The target is a nuclear transport factor 2 family protein from Carboxylicivirga. The site addressed by this 91-residue minibinder spans several strands, part of a helix and the neighbouring loops, and mixes hydrophobic side chains with charged ones.

Target sequence: MKKYILLVATTLLAFTSFAQSDKEEVKAIKQVIQTAYLDGTQNIGDMDKIDAGFHPDFRMQVLEEDGSLSNVDRQGWKQMAKDNLEKGILPRPEGKQVSVNILNIDIEKYAASVKMEYILEGKTIYIDYLQLYKFSDGWKIVNKIYYTVGQ

Starting binder sequence: NVLEEEVDINDPNVQRVFRELGKVAEEELGIPEGEMSTPEFLFRPLSEKEILDALKAIRFVLMQPFGSGEEIEEALKIKRYLRRLLEEQRR

The two are predicted to dock like this:
């Protein structure tokens, strides 16, 4: 009887520890998307937040209409946000901000993928796929591909 | 005309999209800004190269939404129209 009680308690502790660790990683990934992707790039234009959440070797890979694949690196990503700051588009006013709806987060140790809807003014514009690694200083976005809805 | 049913060239949102297209085309593709900076670009005969260049320019415009949802919606309509033109020329 005492052996079964100890075994069950040990199993529950391991199970709860695993579930808690998974929740912490999901929260951390969501926080990176909020701070670097939404605040940094899409809604406010904050270069430090972009640098903190996008890896230096980040690539957005674009499937071109001629069938070729092109790349936008982190500097190009930051330049798009800088251009929108200069044009007065950023920071976006409340009610006009980009939001995301995360459809899936798939995590294996230090690797993750995210599928999400990109929403502007109540319309889903893109389906985004992000890939992340967990580095010594946290999760970072290393790749993006996307589909433009209705195309 | 199918374009007139989908895209109103007198709409300020459409005009802003084309102004952005002209800037992006020059900056990214080396195409003089005036070549695609107004909606009248769509009403002339376009070569396959011109259609592909416009599609590349509009991809830059769309990668980081430069404006309002209305402007992005119009940019998406213009992209669909250009894709139809490309498909028709490749038949």
């Amino acid at each position: 009887m005492k052996k079964y009680i100890l075994l069950v308690a040990t199993t529950l502790l391991a199970f709860t520890s695993f579930a808690q660790s998974d929740k912490e990683e999901v929260k951390a990934i969501k926080q990176v998307i909020q701070t670097a992707y939404l605040d940094g790039t899409q809604n406010i234009g904050d270069m430090d937040k972009i640098d903190a959440g996008f890896h230096p070797d980040f690539r957005m890979q674009v499937l071109e209409e001629d069938g070729s694949l092109s790349n936008v690196d982190r500097q190009g990503w930051k330049q798009m946000a800088k251009d929108n700051l200069e044009k007065g588009i950023l920071p976006r006013p409340e009610g006009k901000q980009v939001s995301v709806n995360i459809l899936n987060i798939d995590i294996e140790k230090y690797a993750a993928s995210v599928k999400m809807e990109y929403i502007l003014e109540g319309k889903t514009i893109y389906i985004d796929y992000l890939q992340l690694y967990k580095f010594s200083d946290g999760w970072k976005i290393v790749n993006k591909i996307y589909y433009t809805v209705g195309q | 005309n199918v374009l007139e049913e989908e895209v109103d060239i007198n709409d300020p949102n459409v005009q802003r999209v084309f102004r952005e297209l002209g800037k992006v085309a020059e900056e990214e593709l080396g195409i003089p800004e005036g070549e695609m900076s107004t909606p009248e670009f769509l009403f002339r005969p376009l070569s396959e190269k011109e259609i592909l260049d416009a599609l590349k320019a509009i991809r830059f415009v769309l990668m980081q939404p430069f404006g309002s949802g209305e402007e992005i919606e119009e940019a998406l309509k213009i992209k669909r129209y250009l894709r139809r033109l490309l498909e028709e020329q490749r038949r």

All structures and binding outcomes here come from computation, and none has been measured.

In the starting model, the binder uses mainly its fifth and sixth helices and the loop between them. On helix 5, Arg59 forms a salt bridge with target Glu64, and Met63 rests against target Met60 and Met80. The loop brings Pro65 to target Asn84 and Arg92, and Phe66 to target Ile89. On helix 6, Ile72 and Leu76 cover target Ile125, while Arg83 pairs with target Glu65. Each mutant is made from the running best and compared with it.

The first mutant changes binder glycine 69 to alanine, and the modelled interface improves greatly. Gly69, early in helix 6, offers only a backbone hydrogen bond to target Glu121. Alanine keeps that bond and adds packing against the same residue, while binder Pro65 gains contact with target Leu120 and Tyr126. Alanine also favours a helix more than glycine does, so it may steady this segment as well as add surface. Ala69 is carried forward.

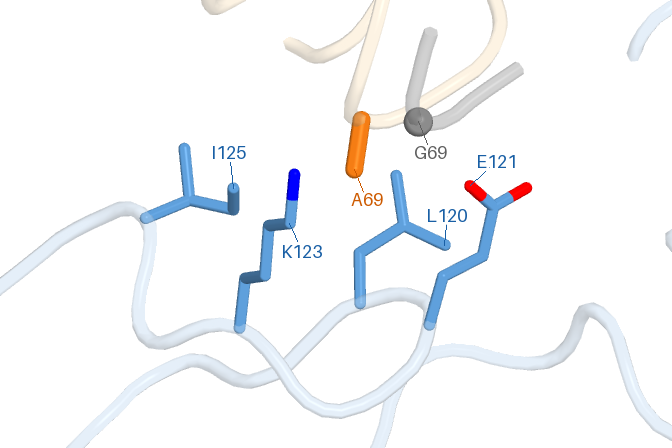
Binder glycine 69 to alanine, with the old residue in gray, the new one in orange and target Leu120, Glu121, Lys123 and Ile125 in blue. Here and below, any dashes link polar atoms that lie close in one sampled model; only those that persist from model to model count as bonds in the text.

Swapping phenylalanine 66 to aspartate in the binder's loop is predicted to be severely damaging. The ring makes only light contact with target Asn84 and Ile89, yet with aspartate the binder cannot be placed reliably. A plausible reason is the cost of bringing a carboxylate, which prefers water, next to the hydrophobic isoleucine.

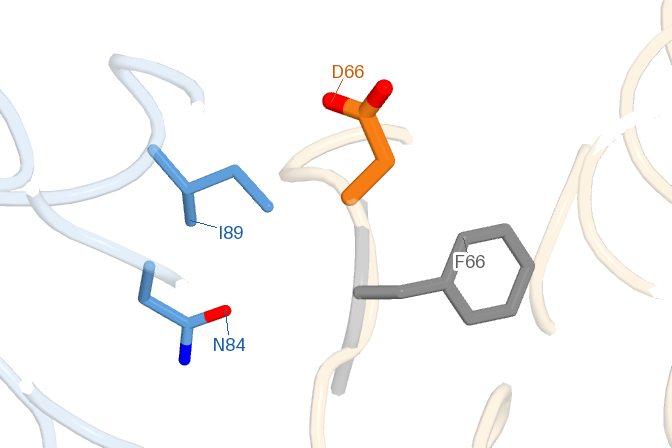
Binder phenylalanine 66 to aspartate, beside target Asn84 and Ile89.

The next mutant combines glutamate 28 to lysine with phenylalanine 66 to aspartate, and the predicted effect is strongly negative. On binder helix 2, Glu28 has no lasting partner, and lysine only grazes target Asp83. Asp66 lies against target Ile89, but neighbouring Pro65 loses its backbone hydrogen bond to target Asn84 and its packing with target Tyr118 and Leu120. Since aspartate is harmful alone, it probably accounts for much of this loss.

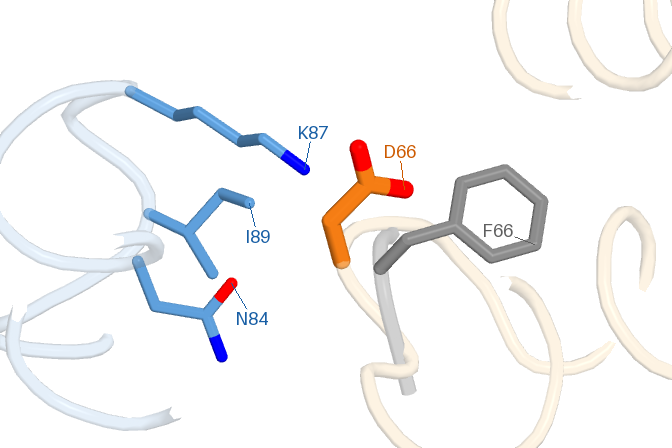
Binder phenylalanine 66 to aspartate, with target Asn84, Lys87 and Ile89.

Pairing leucine 62 to methionine with phenylalanine 66 to aspartate is predicted to impair binding severely. In the running best, Leu62 on helix 5 makes a backbone hydrogen bond to target Tyr126. The mutant has no dependable bound arrangement to inspect, but methionine evidently does not make up for the aspartate.

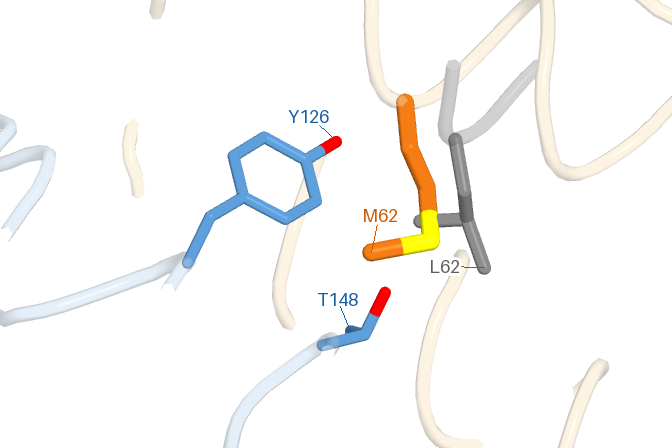
Binder leucine 62 to methionine, near target Tyr126 and Thr148.

With leucine 62 to methionine alone, the modelled interface deteriorates. The backbone bond to target Tyr126 survives, but binder Pro65 loses contact with target Leu120 and Tyr126, along with its bond to target Asn84. Binder Glu70 also comes close to the like charge of target Glu121. In this background, the swap seems to shift the loop without earning any new packing.

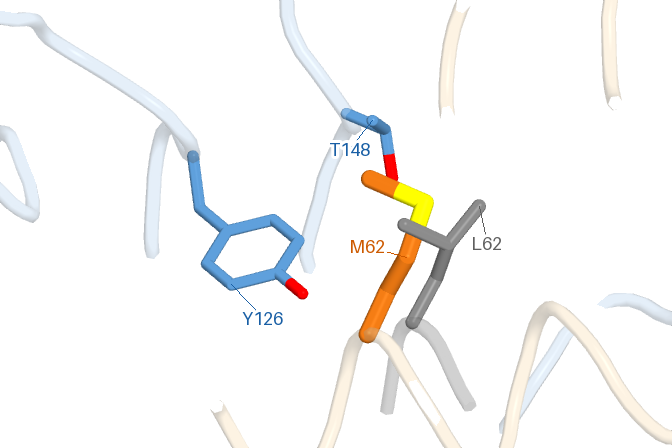
The single binder swap of leucine 62 to methionine, with target Tyr126 and Thr148.

Changing arginine 83 to lysine on binder helix 6 has a negative predicted effect. Lysine retains the salt bridge to target Glu65 and even packs against it. Farther away, binder Glu73 loses its salt bridge to target Lys123, and binder Gln64 moves its hydrogen bond from the backbone of target Met80 to that of Thr41. The local contacts do not explain the loss, but keeping the charge is not enough.

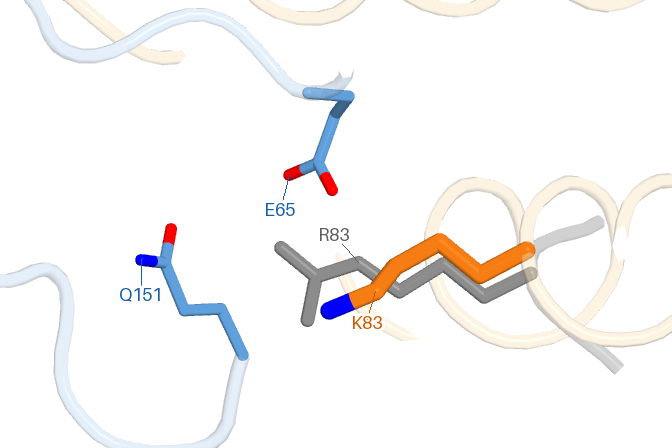
Binder arginine 83 to lysine, beside target Glu65 and Gln151.

Leucine 76 to tyrosine, on the same helix, is predicted to be highly damaging. In the running best, leucine sits against target Thr148 and Gln151, whereas the tyrosine mutant yields no convincing complex. The longer, rigid ring may simply not fit there.

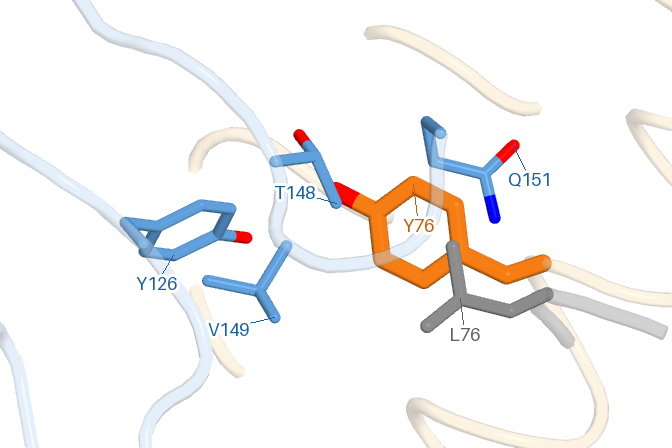
Binder leucine 76 to tyrosine, among target Tyr126, Thr148, Val149 and Gln151.

When glutamate 20 to leucine accompanies glutamate 70 to tyrosine, the modelled interface deteriorates sharply. Binder Glu20, on helix 2, forms a salt bridge with target Lys87, while Glu70 on helix 6 just brushes target Glu121. After the swaps, the binder's placement is uncertain. Leucine cannot keep the salt bridge and tyrosine adds bulk, but their effects cannot be separated.

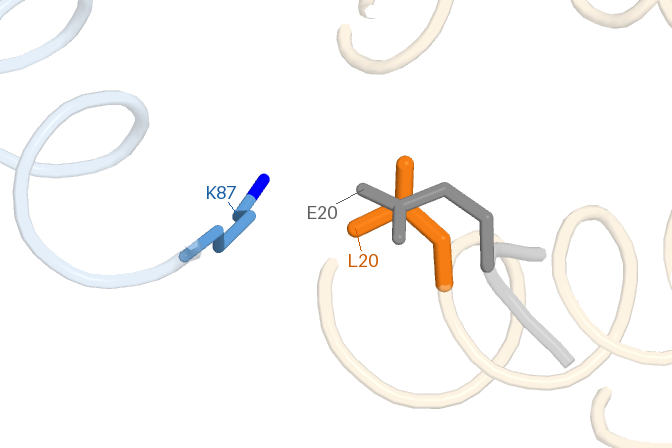
Binder glutamate 20 to leucine, with target Lys87.

For alanine 69 to glutamate together with glutamate 70 to asparagine, the predicted effect is strongly negative. Binder Ala69 both hydrogen bonds to and packs against target Glu121, and the mutant has no reliable docking geometry. I suspect that a larger, negative side chain is unwelcome so close to that glutamate, although the asparagine could also contribute.

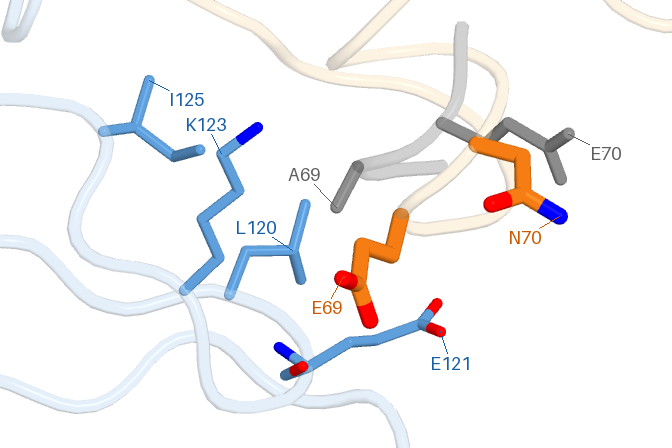
Binder alanine 69 to glutamate and glutamate 70 to asparagine, with target Leu120, Glu121, Lys123 and Ile125.

On binder helix 5, arginine 59 to histidine is predicted to impair binding. Arginine lies against target Val62 and forms a salt bridge with Glu64. Histidine touches both, but offers a hydrogen bond in place of the ion pair, probably a poor trade beside this acidic stretch. Binder Gln64 also loses its bond to the backbone of target Met80, and binder Leu76 its packing with target Thr148.

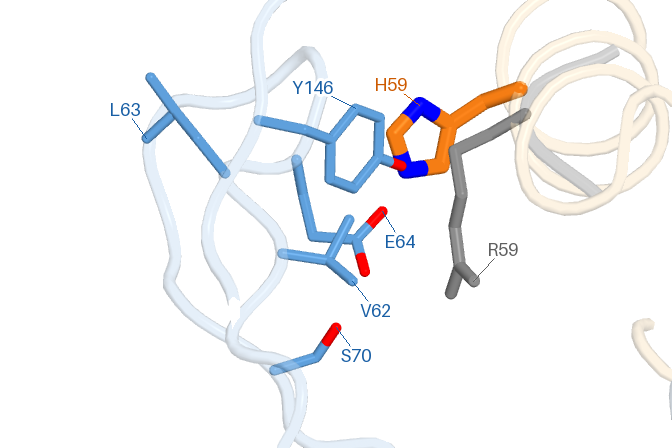
Binder arginine 59 to histidine, near target Val62, Leu63, Glu64, Ser70 and Tyr146.

Combining leucine 62 to methionine with glycine 67 to methionine is predicted to be highly advantageous. Binder Met62 now packs against target Tyr126 in place of the backbone bond. In the loop, Gly67 skims target Ile89, Arg92 and Leu120, and Met67 skims only Leu120. Binder Leu52 gains packing with target Glu65 and Asp66, as does Pro65 with target Asn84, although binder Glu20 and Gln64 let go of target Lys87 and Met80, respectively.

Because Met62 alone is unfavourable, adding Met67 makes the difference in this background, perhaps by reshaping the loop, since its own contact is so slight. Whether it would help without Met62 is untested. Both swaps join Ala69 in the running best.

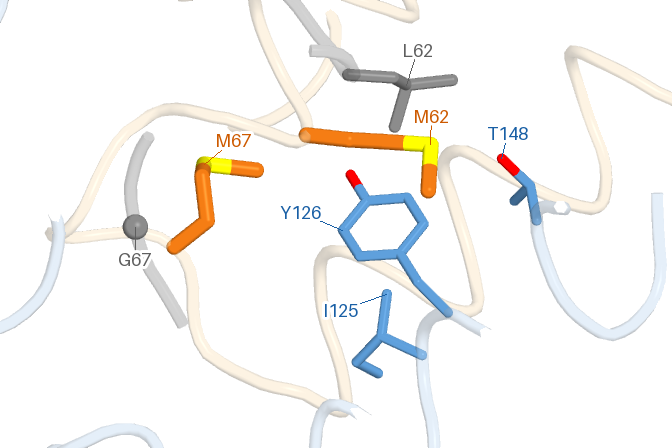
Binder leucine 62 to methionine and glycine 67 to methionine, with target Ile125, Tyr126 and Thr148.

Returning alanine 69 to glycine makes the modelled interface deteriorate. The backbone bond to target Glu121 remains, but alanine's packing against target Glu121 and Lys123 disappears. Binder Glu73 gains packing and a salt bridge with Lys123 without making up the difference. This supports the value of the methyl group in a second background.

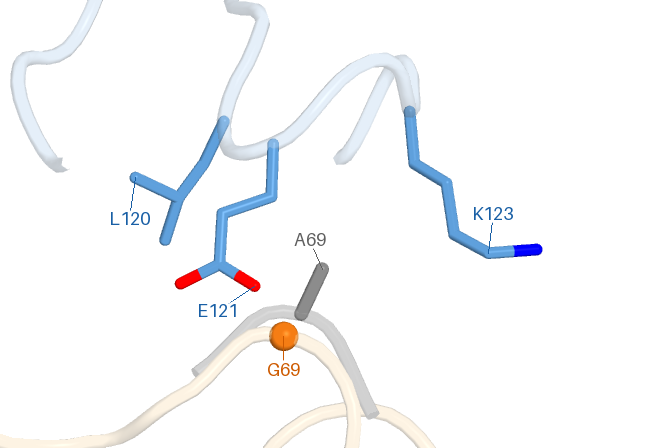
Binder alanine 69 to glycine, beside target Leu120, Glu121 and Lys123.

A mutant carrying methionine 62 to leucine and leucine 76 to arginine is predicted to impair binding greatly. Beforehand, binder Met62 rests on target Tyr126, and Leu76 lightly touches target Thr148, Val149 and Gln151; afterwards, no trustworthy complex emerges. Arginine, like tyrosine, may be too large for position 76, but removing Met62 could matter too.

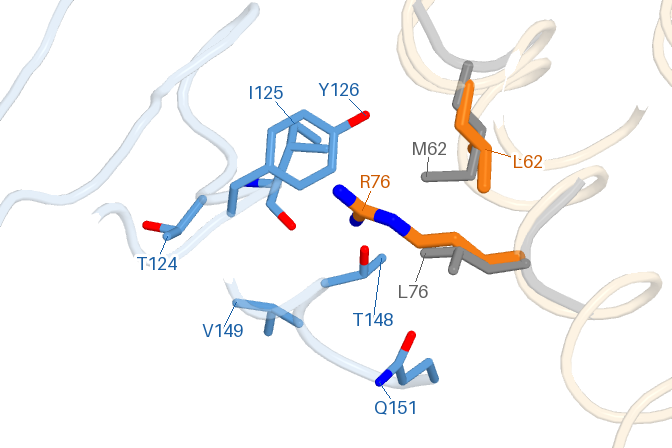
Binder leucine 76 to arginine and methionine 62 to leucine, with the mutant superimposed on the earlier design's pose near target Ile125, Tyr126, Thr148, Val149 and Gln151.

Arginine 80 to tryptophan, on binder helix 6, has a large negative predicted effect. Arginine donates a hydrogen bond to the backbone of target Gly150 and lies against Gln151. Tryptophan makes no persistent target contact, suggesting that the target's C-terminal end is better served by a flexible polar side chain than by a broad ring.

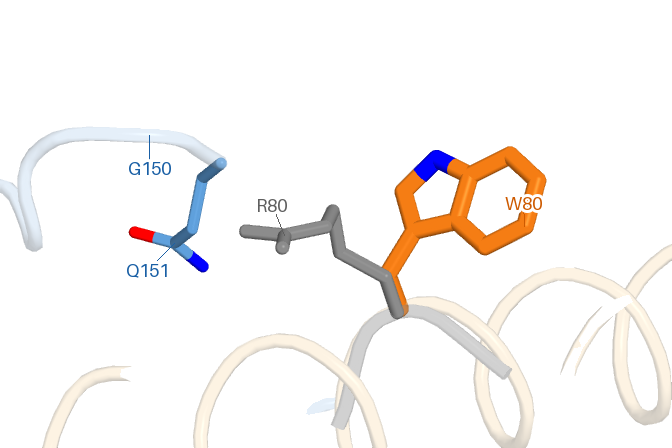
Binder arginine 80 to tryptophan, with target Gly150 and Gln151.

In the binder's loop, serine 68 to tyrosine is predicted to be damaging. Serine has glancing contact with target Leu120 and Glu121, while tyrosine reaches target Lys96. Meanwhile, binder Met63 leaves target Met80 for Tyr146. Accommodating the ring may therefore cost a better arrangement nearby.

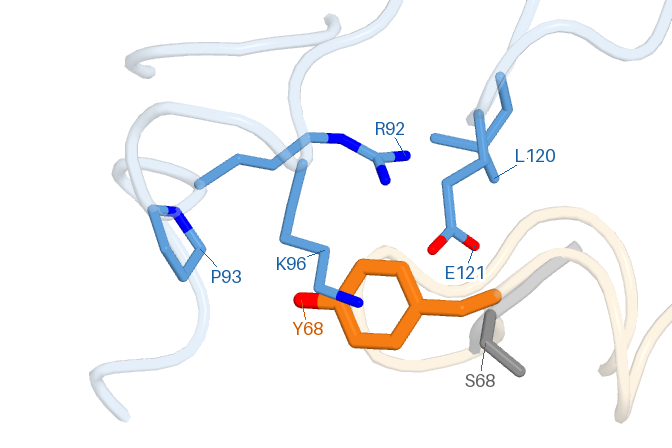
Binder serine 68 to tyrosine, among target Arg92, Pro93, Lys96, Leu120 and Glu121.

With methionine 67 to isoleucine and arginine 80 to serine, the modelled interface deteriorates. Ile67 grazes target Leu120 much as methionine does. Ser80 hydrogen bonds to target Gln151 but lacks arginine's bond to Gly150, and binder Lys79 loses its own bond to Gln151. Serine's short reach is a plausible cause, though a branched residue in the loop may share the blame.

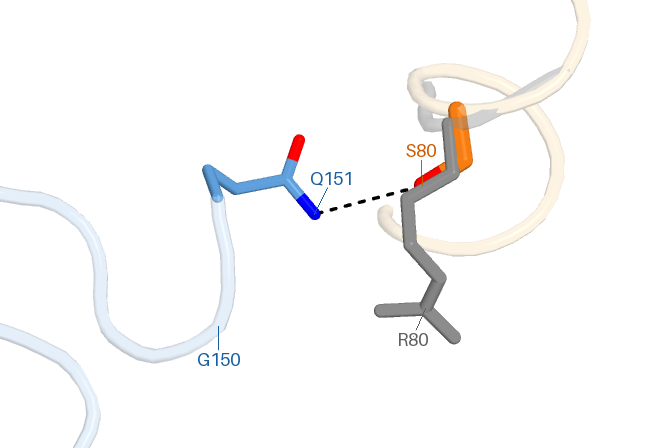
Binder arginine 80 to serine, beside target Gly150 and Gln151.

The best design overall carries leucine 62 to methionine, glycine 67 to methionine and glycine 69 to alanine. Its interface is modelled with confidence, and it is predicted to bind far better than the start.

Final binder sequence: NVLEEEVDINDPNVQRVFRELGKVAEEELGIPEGEMSTPEFLFRPLSEKEILDALKAIRFVMMQPFMSAEEIEEALKIKRYLRRLLEEQRR

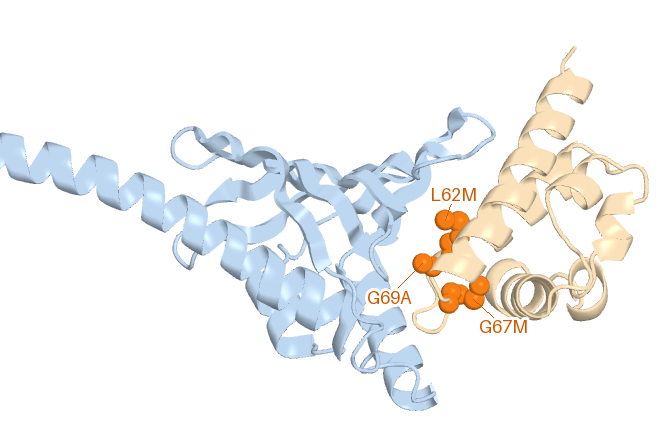
The whole final complex, with the target in pale blue, the binder in pale orange and side chains that differ from the start as orange spheres.

The predictions favour a binder with hydrophobic packing flanked by long, basic side chains. Binder Met62, Met63, Phe66 and Ile72 meet target Tyr126, Met80, Ile89 and Ile125, respectively, while Pro65 nestles among target Asn84, Ile89, Leu90 and Arg92. At the target's acidic Glu64 and Glu65, binder Arg59 and Arg83 supply salt bridges, supported by packing from Leu52 and Leu55. Binder Lys79 and Arg80 hold the target's C-terminal end with hydrogen bonds. Alanine is the preferred residue among those tried at binder position 69, and Met62 is favoured when Met67 accompanies it.

The models argue against aspartate at binder position 66, tyrosine at 68, larger side chains at 76 and the tested replacements for arginine at 59, 80 and 83. Glutamate at 69 is suspect too, though it appears only in a double mutant. An extra ion pair is no guarantee of progress either, since binder Glu73 bridges to target Lys123 in several mutants predicted to bind less well than the final design.